A glutamate on a β-strand, surrounded by helices and loops, marked the site where this nanobody met its target, a response regulator receiver domain-containing protein from Flavobacterium. Every structure described here, and every gain, loss or tie in binding, was computed rather than measured.

Target sequence: MQTNASILLIEDNLIDQLITTKLLKKTFENFHYHVVNDGKEGMDWLNAINYNSIEHLIILLDIKMPGMDGFEFLNNYDALSEELKNKTEIYMLSSTLDPNDLKKANENTYVKKLFNKPLSVDQFVEIIMH

Starting nanobody: QVQLVESGGGLVQAGGSLRLSCAASRRTSSIYAVAWFRQAPGKEREFVAKIRRLFGPTTYGDSVKGRFTISRDKGKNTVYLQMDSLKPEDTAVYYCAAEQRAYITNGPENYRYWGQGTQVTVSS

Residues are numbered sequentially along each chain, without an antibody numbering scheme.

The candidate changing the binder's Tyr32 to Pro was predicted to bind far less tightly than the running best, then the starting design. In CDR1, the tyrosine had rested against the target's Glu89 and Lys112 and hydrogen-bonded to the Ile127 backbone. Proline has neither that reach nor a hydroxyl, which may explain why no reliable complex emerged.

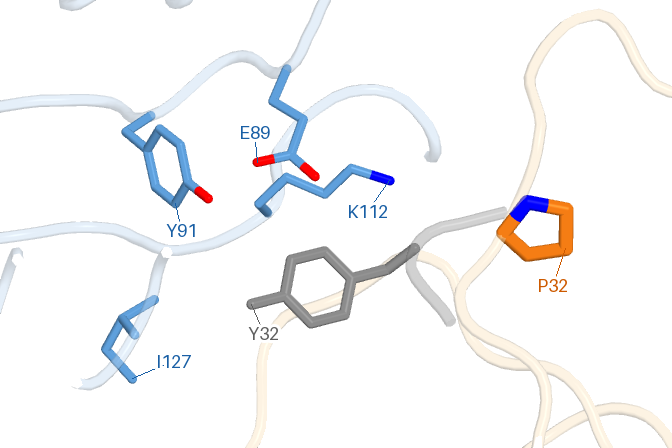
Tyr32 to Pro beside target Glu89, Lys112 and Ile127, with the old side chain gray, the new one orange and target residues blue. The close-ups each come from a single predicted structure, whose polar contacts are dashed; some don't hold up in repeat predictions, and the text doesn't count them.

Changing Arg52 to Pro in CDR2 yielded a binder expected to grip much less firmly than the running best. Arginine had formed a salt bridge with the target's Glu89 and hydrogen bonds to the backbone of Ile128 and its neighbor Ile127. Proline could supply neither charge nor hydrogen-bond donors, and its placement on the target was uncertain.

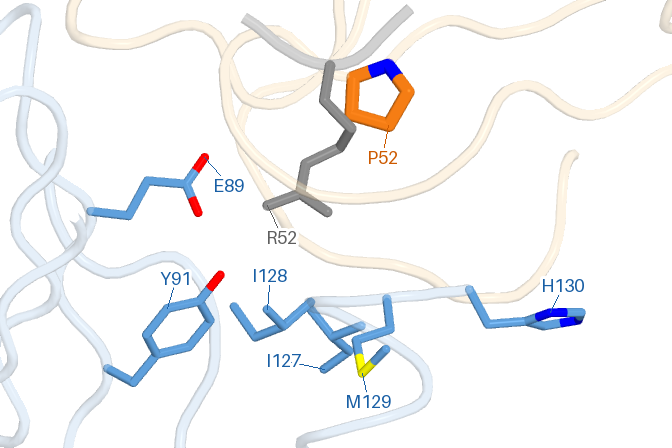
Arg52 to Pro, with target Glu89, Ile127 and Ile128.

Gly56 to Pro, also in the binder's CDR2, appeared inconsequential for predicted binding. Glycine had only grazed the target's Ile128, whereas proline leaned on Met1. The loop apparently tolerated a stiffer residue here without profiting, so glycine stayed.

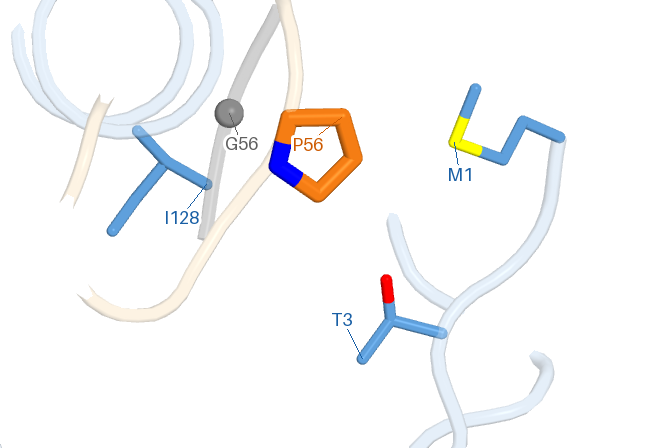
Gly56 to Pro, with target Met1 and Ile128.

Predicted affinity improved after the binder's Pro57 was changed to Ser, and this candidate became the running best. Proline had packed against the target's Met129 and His130, which serine only brushed. Elsewhere, binder Arg27 gained a hydrogen bond to target Thr109, while binder Arg53 came near the like-charged target Lys112. These contacts did not clearly explain the gain, though removing proline may have let CDR2 settle differently.

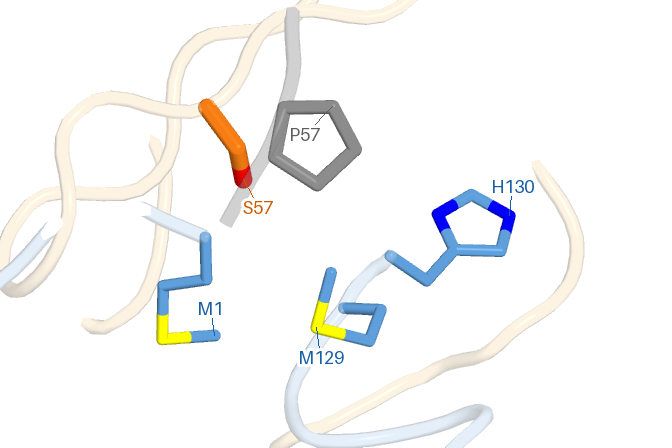
Pro57 to Ser, with target Met129 and His130.

For Arg27 to Glu in the binder's CDR1, the computed verdict was no real difference, and arginine remained. Glutamate found no lasting partner to replace the hydrogen bond to target Thr109. Binder Gln100 also left Thr109, while binder Lys50 bonded to the target's His130 backbone. Surviving a charge reversal suggested that position 27 contributed little.

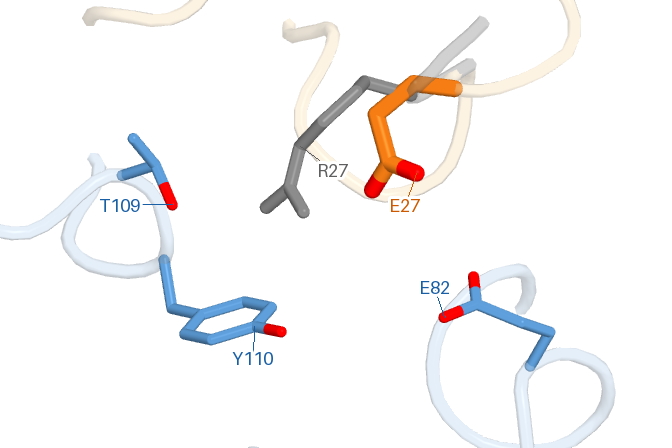
Arg27 to Glu, with target Glu82, Thr109 and Tyr110.

The Lys50 to Leu candidate was predicted to bind far more weakly than the running best. This CDR2 lysine had hydrogen-bonded to His130, the target's C-terminal residue. With leucine, the binder had no dependable position on the target, perhaps because a hydrocarbon side chain could not satisfy that polar chain end.

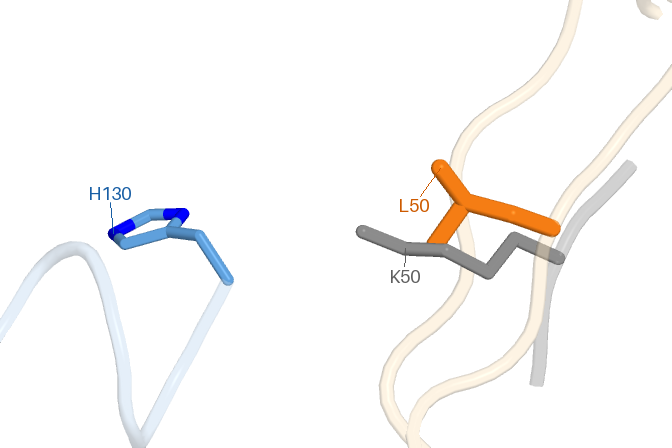
Lys50 to Leu, with target His130.

Changing Arg101 to Asn in CDR3 gave a binder modelled to hold less firmly than the running best. Arginine had packed on the target's Asn106 and hydrogen-bonded to the backbone of Asn106, Asn108 and Val111. Asparagine kept only the Val111 bond, probably being too short to span that stretch. New bonds from binder Thr28 and Ser29 to target Asn86 came with lost contacts at target Thr3 and Thr109, and arginine was retained.

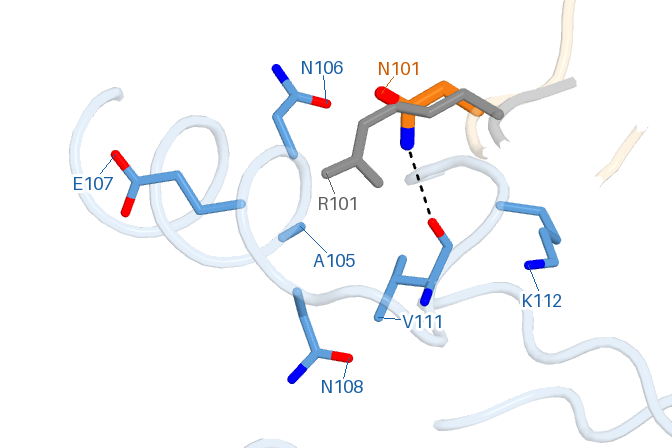
Arg101 to Asn, with target Asn106, Asn108 and Val111.

The binder's Arg52 to Asn substitution appeared severely detrimental to predicted binding. In the running best, arginine paired with the target's Glu89, hydrogen-bonded to Tyr91 and lay against His130. Asparagine is polar but short and neutral, and it gave no convincing complex. Polarity alone seemed insufficient here.

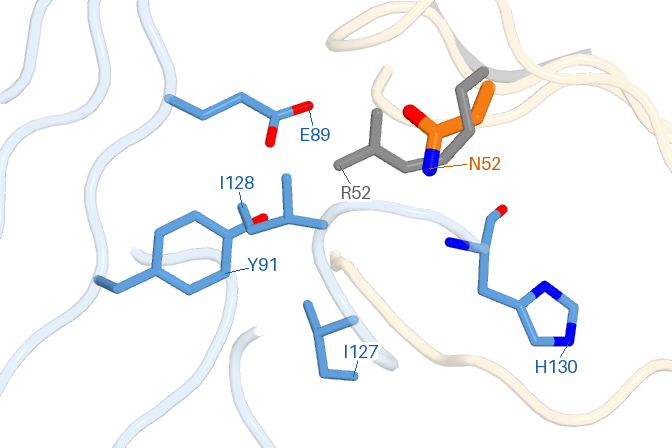
Arg52 to Asn, with the variant laid onto the earlier design's pose beside target Glu89, Tyr91 and His130.

Expected affinity was essentially unchanged after Phe55 to Leu in the binder's CDR2. Phenylalanine had covered the target's Thr3, His56, Ile58 and Ile128; leucine kept His56 and Ile128 and added Gln2. Binder Lys50 gained a bond to the target's His130 backbone as binder Arg27 lost its bond to Thr109. Either hydrophobic side chain seemed adequate, and phenylalanine stayed.

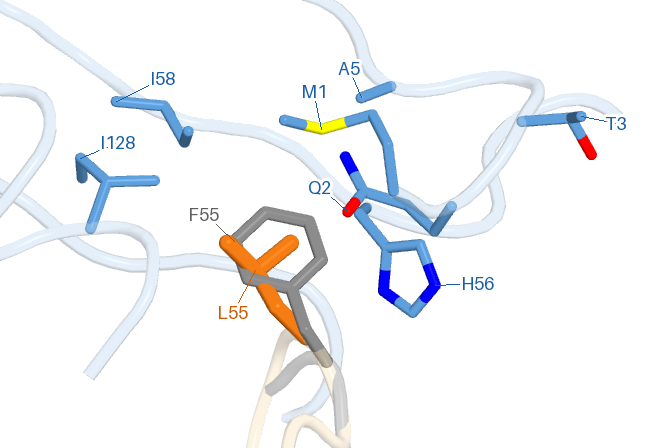
Phe55 to Leu, with target Gln2, Thr3, His56, Ile58 and Ile128.

For Ile104 to Arg in the binder's CDR3, the computed call was better, making this the running best. Isoleucine had packed on the target's Glu126 and Ile127, with a backbone hydrogen bond to His130. Arginine instead sat near target Lys113, another positive charge. Binder Tyr32 and Ala102 lost their contacts with target Ile127, while binder Arg53 moved away from target Lys112. Easing that repulsion may have helped, but the contacts did not account well for the improvement.

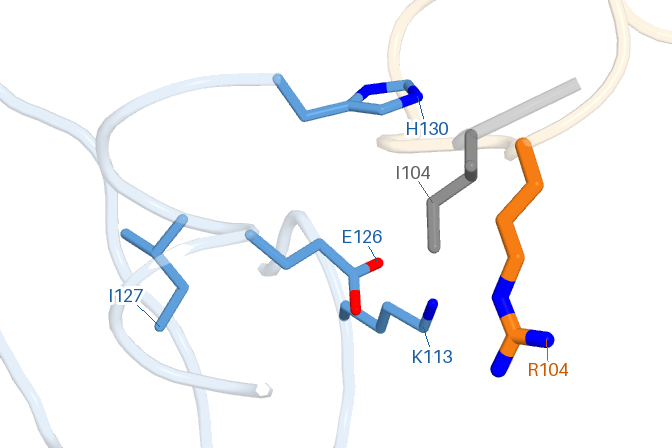
Ile104 to Arg, with target Lys113, Glu126, Ile127 and His130.

The Leu54 to Lys candidate was predicted to bind much less tightly than the running best. This CDR2 leucine had nestled among the target's His56, Lys87, Thr88 and Glu89, its backbone hydrogen-bonded to His56. Lysine left the binding arrangement unresolved. Despite the nearby glutamate, the spot probably suited a compact nonpolar group better than a long charged one.

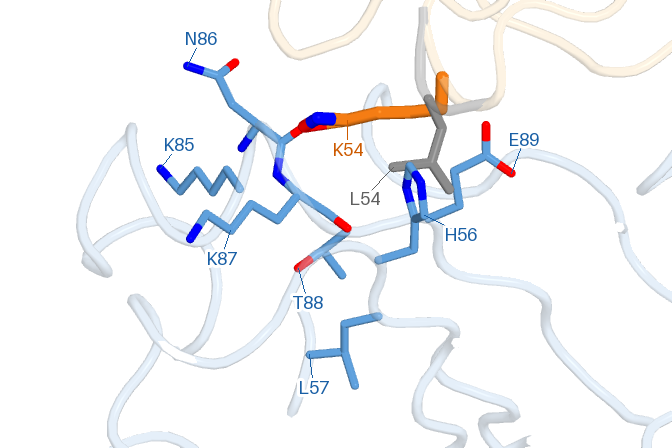
Leu54 to Lys, with target His56, Lys87, Thr88 and Glu89.

Changing Arg52 to Trp produced a binder expected to grip far less firmly than the running best. Arginine had engaged the target's Glu89, Tyr91, His130 and the Ile127 backbone, whereas tryptophan gave no trustworthy complex. Like proline and asparagine, it lacked a positive charge at the end of a flexible chain, which was plausibly what Glu89 required.

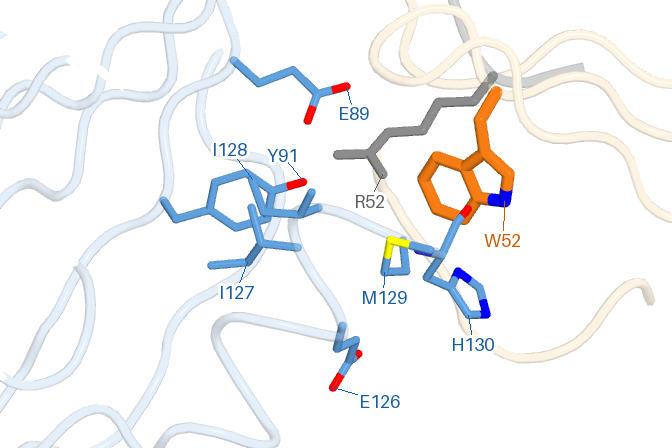
Arg52 to Trp, with the variant laid onto the earlier design's pose beside target Glu89, Tyr91, Ile127 and His130.

The binder's Ser57 to Met substitution appeared neutral for predicted binding and was not carried forward. Serine, by then hydrogen-bonded to the target's His130 backbone, gave way to packing against Ile128, Met129 and His130. Binder Arg52 and Phe55 gained contacts with target Ile128 and Ala5, respectively, but binder Leu54 lost its backbone bond to His56. The gains and losses apparently cancelled.

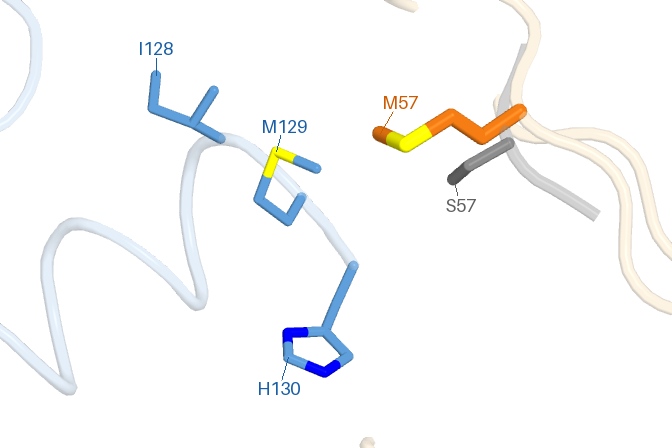
Ser57 to Met, with target Ile128, Met129 and His130.

Predicted affinity fell sharply after the binder's Leu54 was changed to Tyr. Leucine's fit among the target's His56, Lys87, Thr88 and Glu89 gave way to an ill-defined complex. Tyrosine and lysine both extend farther than leucine and end in polar groups, so either crowding or misplaced polarity could explain both losses.

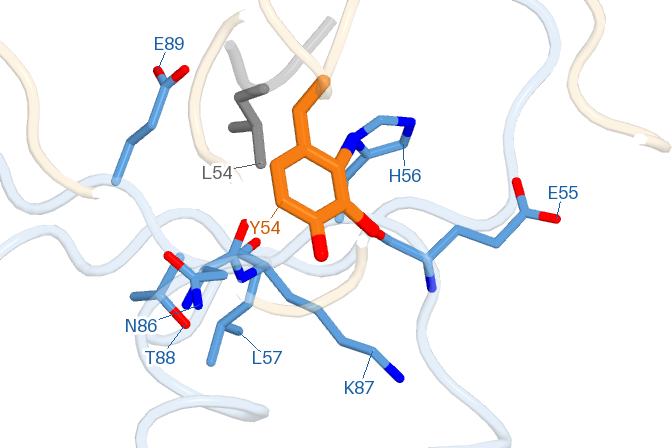
Leu54 to Tyr, with target His56, Lys87, Thr88 and Glu89.

For the binder's Ser57 to Arg, the computed verdict was better, and it became the running best. In place of serine's bond to the target's His130 backbone, arginine packed on Met1 and Met129 and hydrogen-bonded to Thr3 and the backbone of Ile128 and Met129. As with methionine, binder Phe55 reached target Ala5 and binder Leu54 lost its backbone bond. Binder Arg53 also returned near target Lys112. Since methionine had merely tied with serine, the advantage probably came from combining length with hydrogen bonding, linking both ends of the target chain.

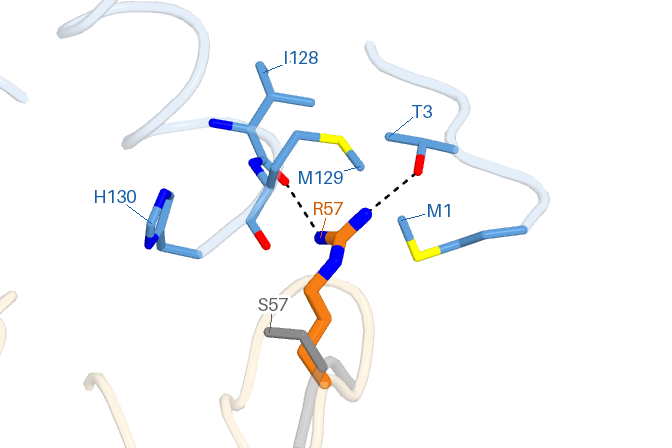
Ser57 to Arg, with target Met1, Thr3, Ile128 and Met129.

The candidate changing the binder's Tyr32 to Asp was predicted to bind far less tightly than the running best, and no credible complex resulted. Tyrosine had still packed on the target's Glu89 and Lys112, though without its earlier hydrogen bond. Aspartate, like proline, removed the broad ring, the likely common cause, and its charge may also have repelled Glu89.

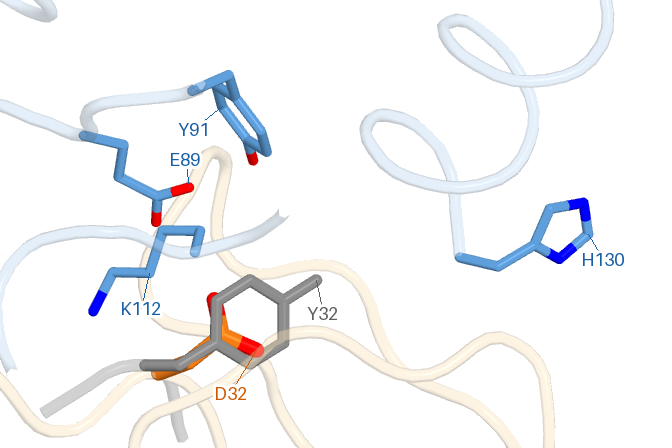
Tyr32 to Asp, with target Glu89 and Lys112.

The best design overall carried Pro57 to Arg, reached by way of serine, and Ile104 to Arg. It was predicted to bind far better than the start, with a confidently modelled interface. There, binder Arg104 formed a salt bridge with target Glu126, a possible reason for its benefit, and binder Arg27 paired with target Asp78.

Final nanobody: QVQLVESGGGLVQAGGSLRLSCAASRRTSSIYAVAWFRQAPGKEREFVAKIRRLFGRTTYGDSVKGRFTISRDKGKNTVYLQMDSLKPEDTAVYYCAAEQRAYRTNGPENYRYWGQGTQVTVSS

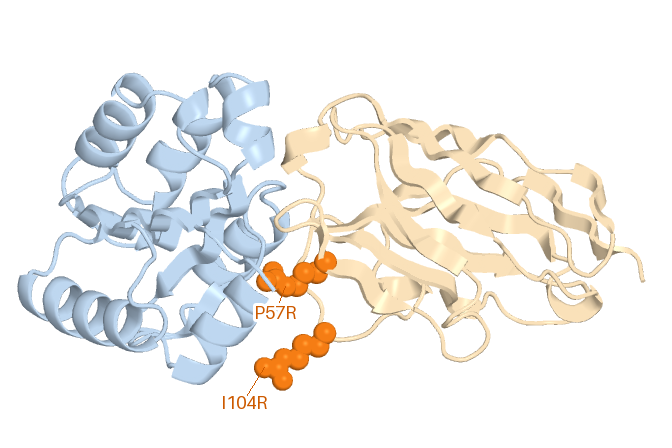
The whole final complex, with the target pale blue, the binder pale orange and side chains differing from the start as orange spheres.

For this target, the predictions favored long, positive binder side chains able to reach acidic groups and exposed backbone: Arg52 at the target's Glu89, Lys50 near His130, Arg101 along Asn106 to Val111, Arg57 between the chain ends, and Arg104 near Glu126. They also favored the binder's aromatic Tyr32 against target Glu89 and Lys112, and its compact Leu54 beside target His56 and Lys87. Binder position 55 accepted either hydrophobic residue tried, while positions 27 and 56 tolerated their substitutions. The changes to avoid in the binder were removing the charge at 50 or 52, shortening 101, losing the ring at 32, putting longer, polar-tipped residues at 54, and returning to proline at 57.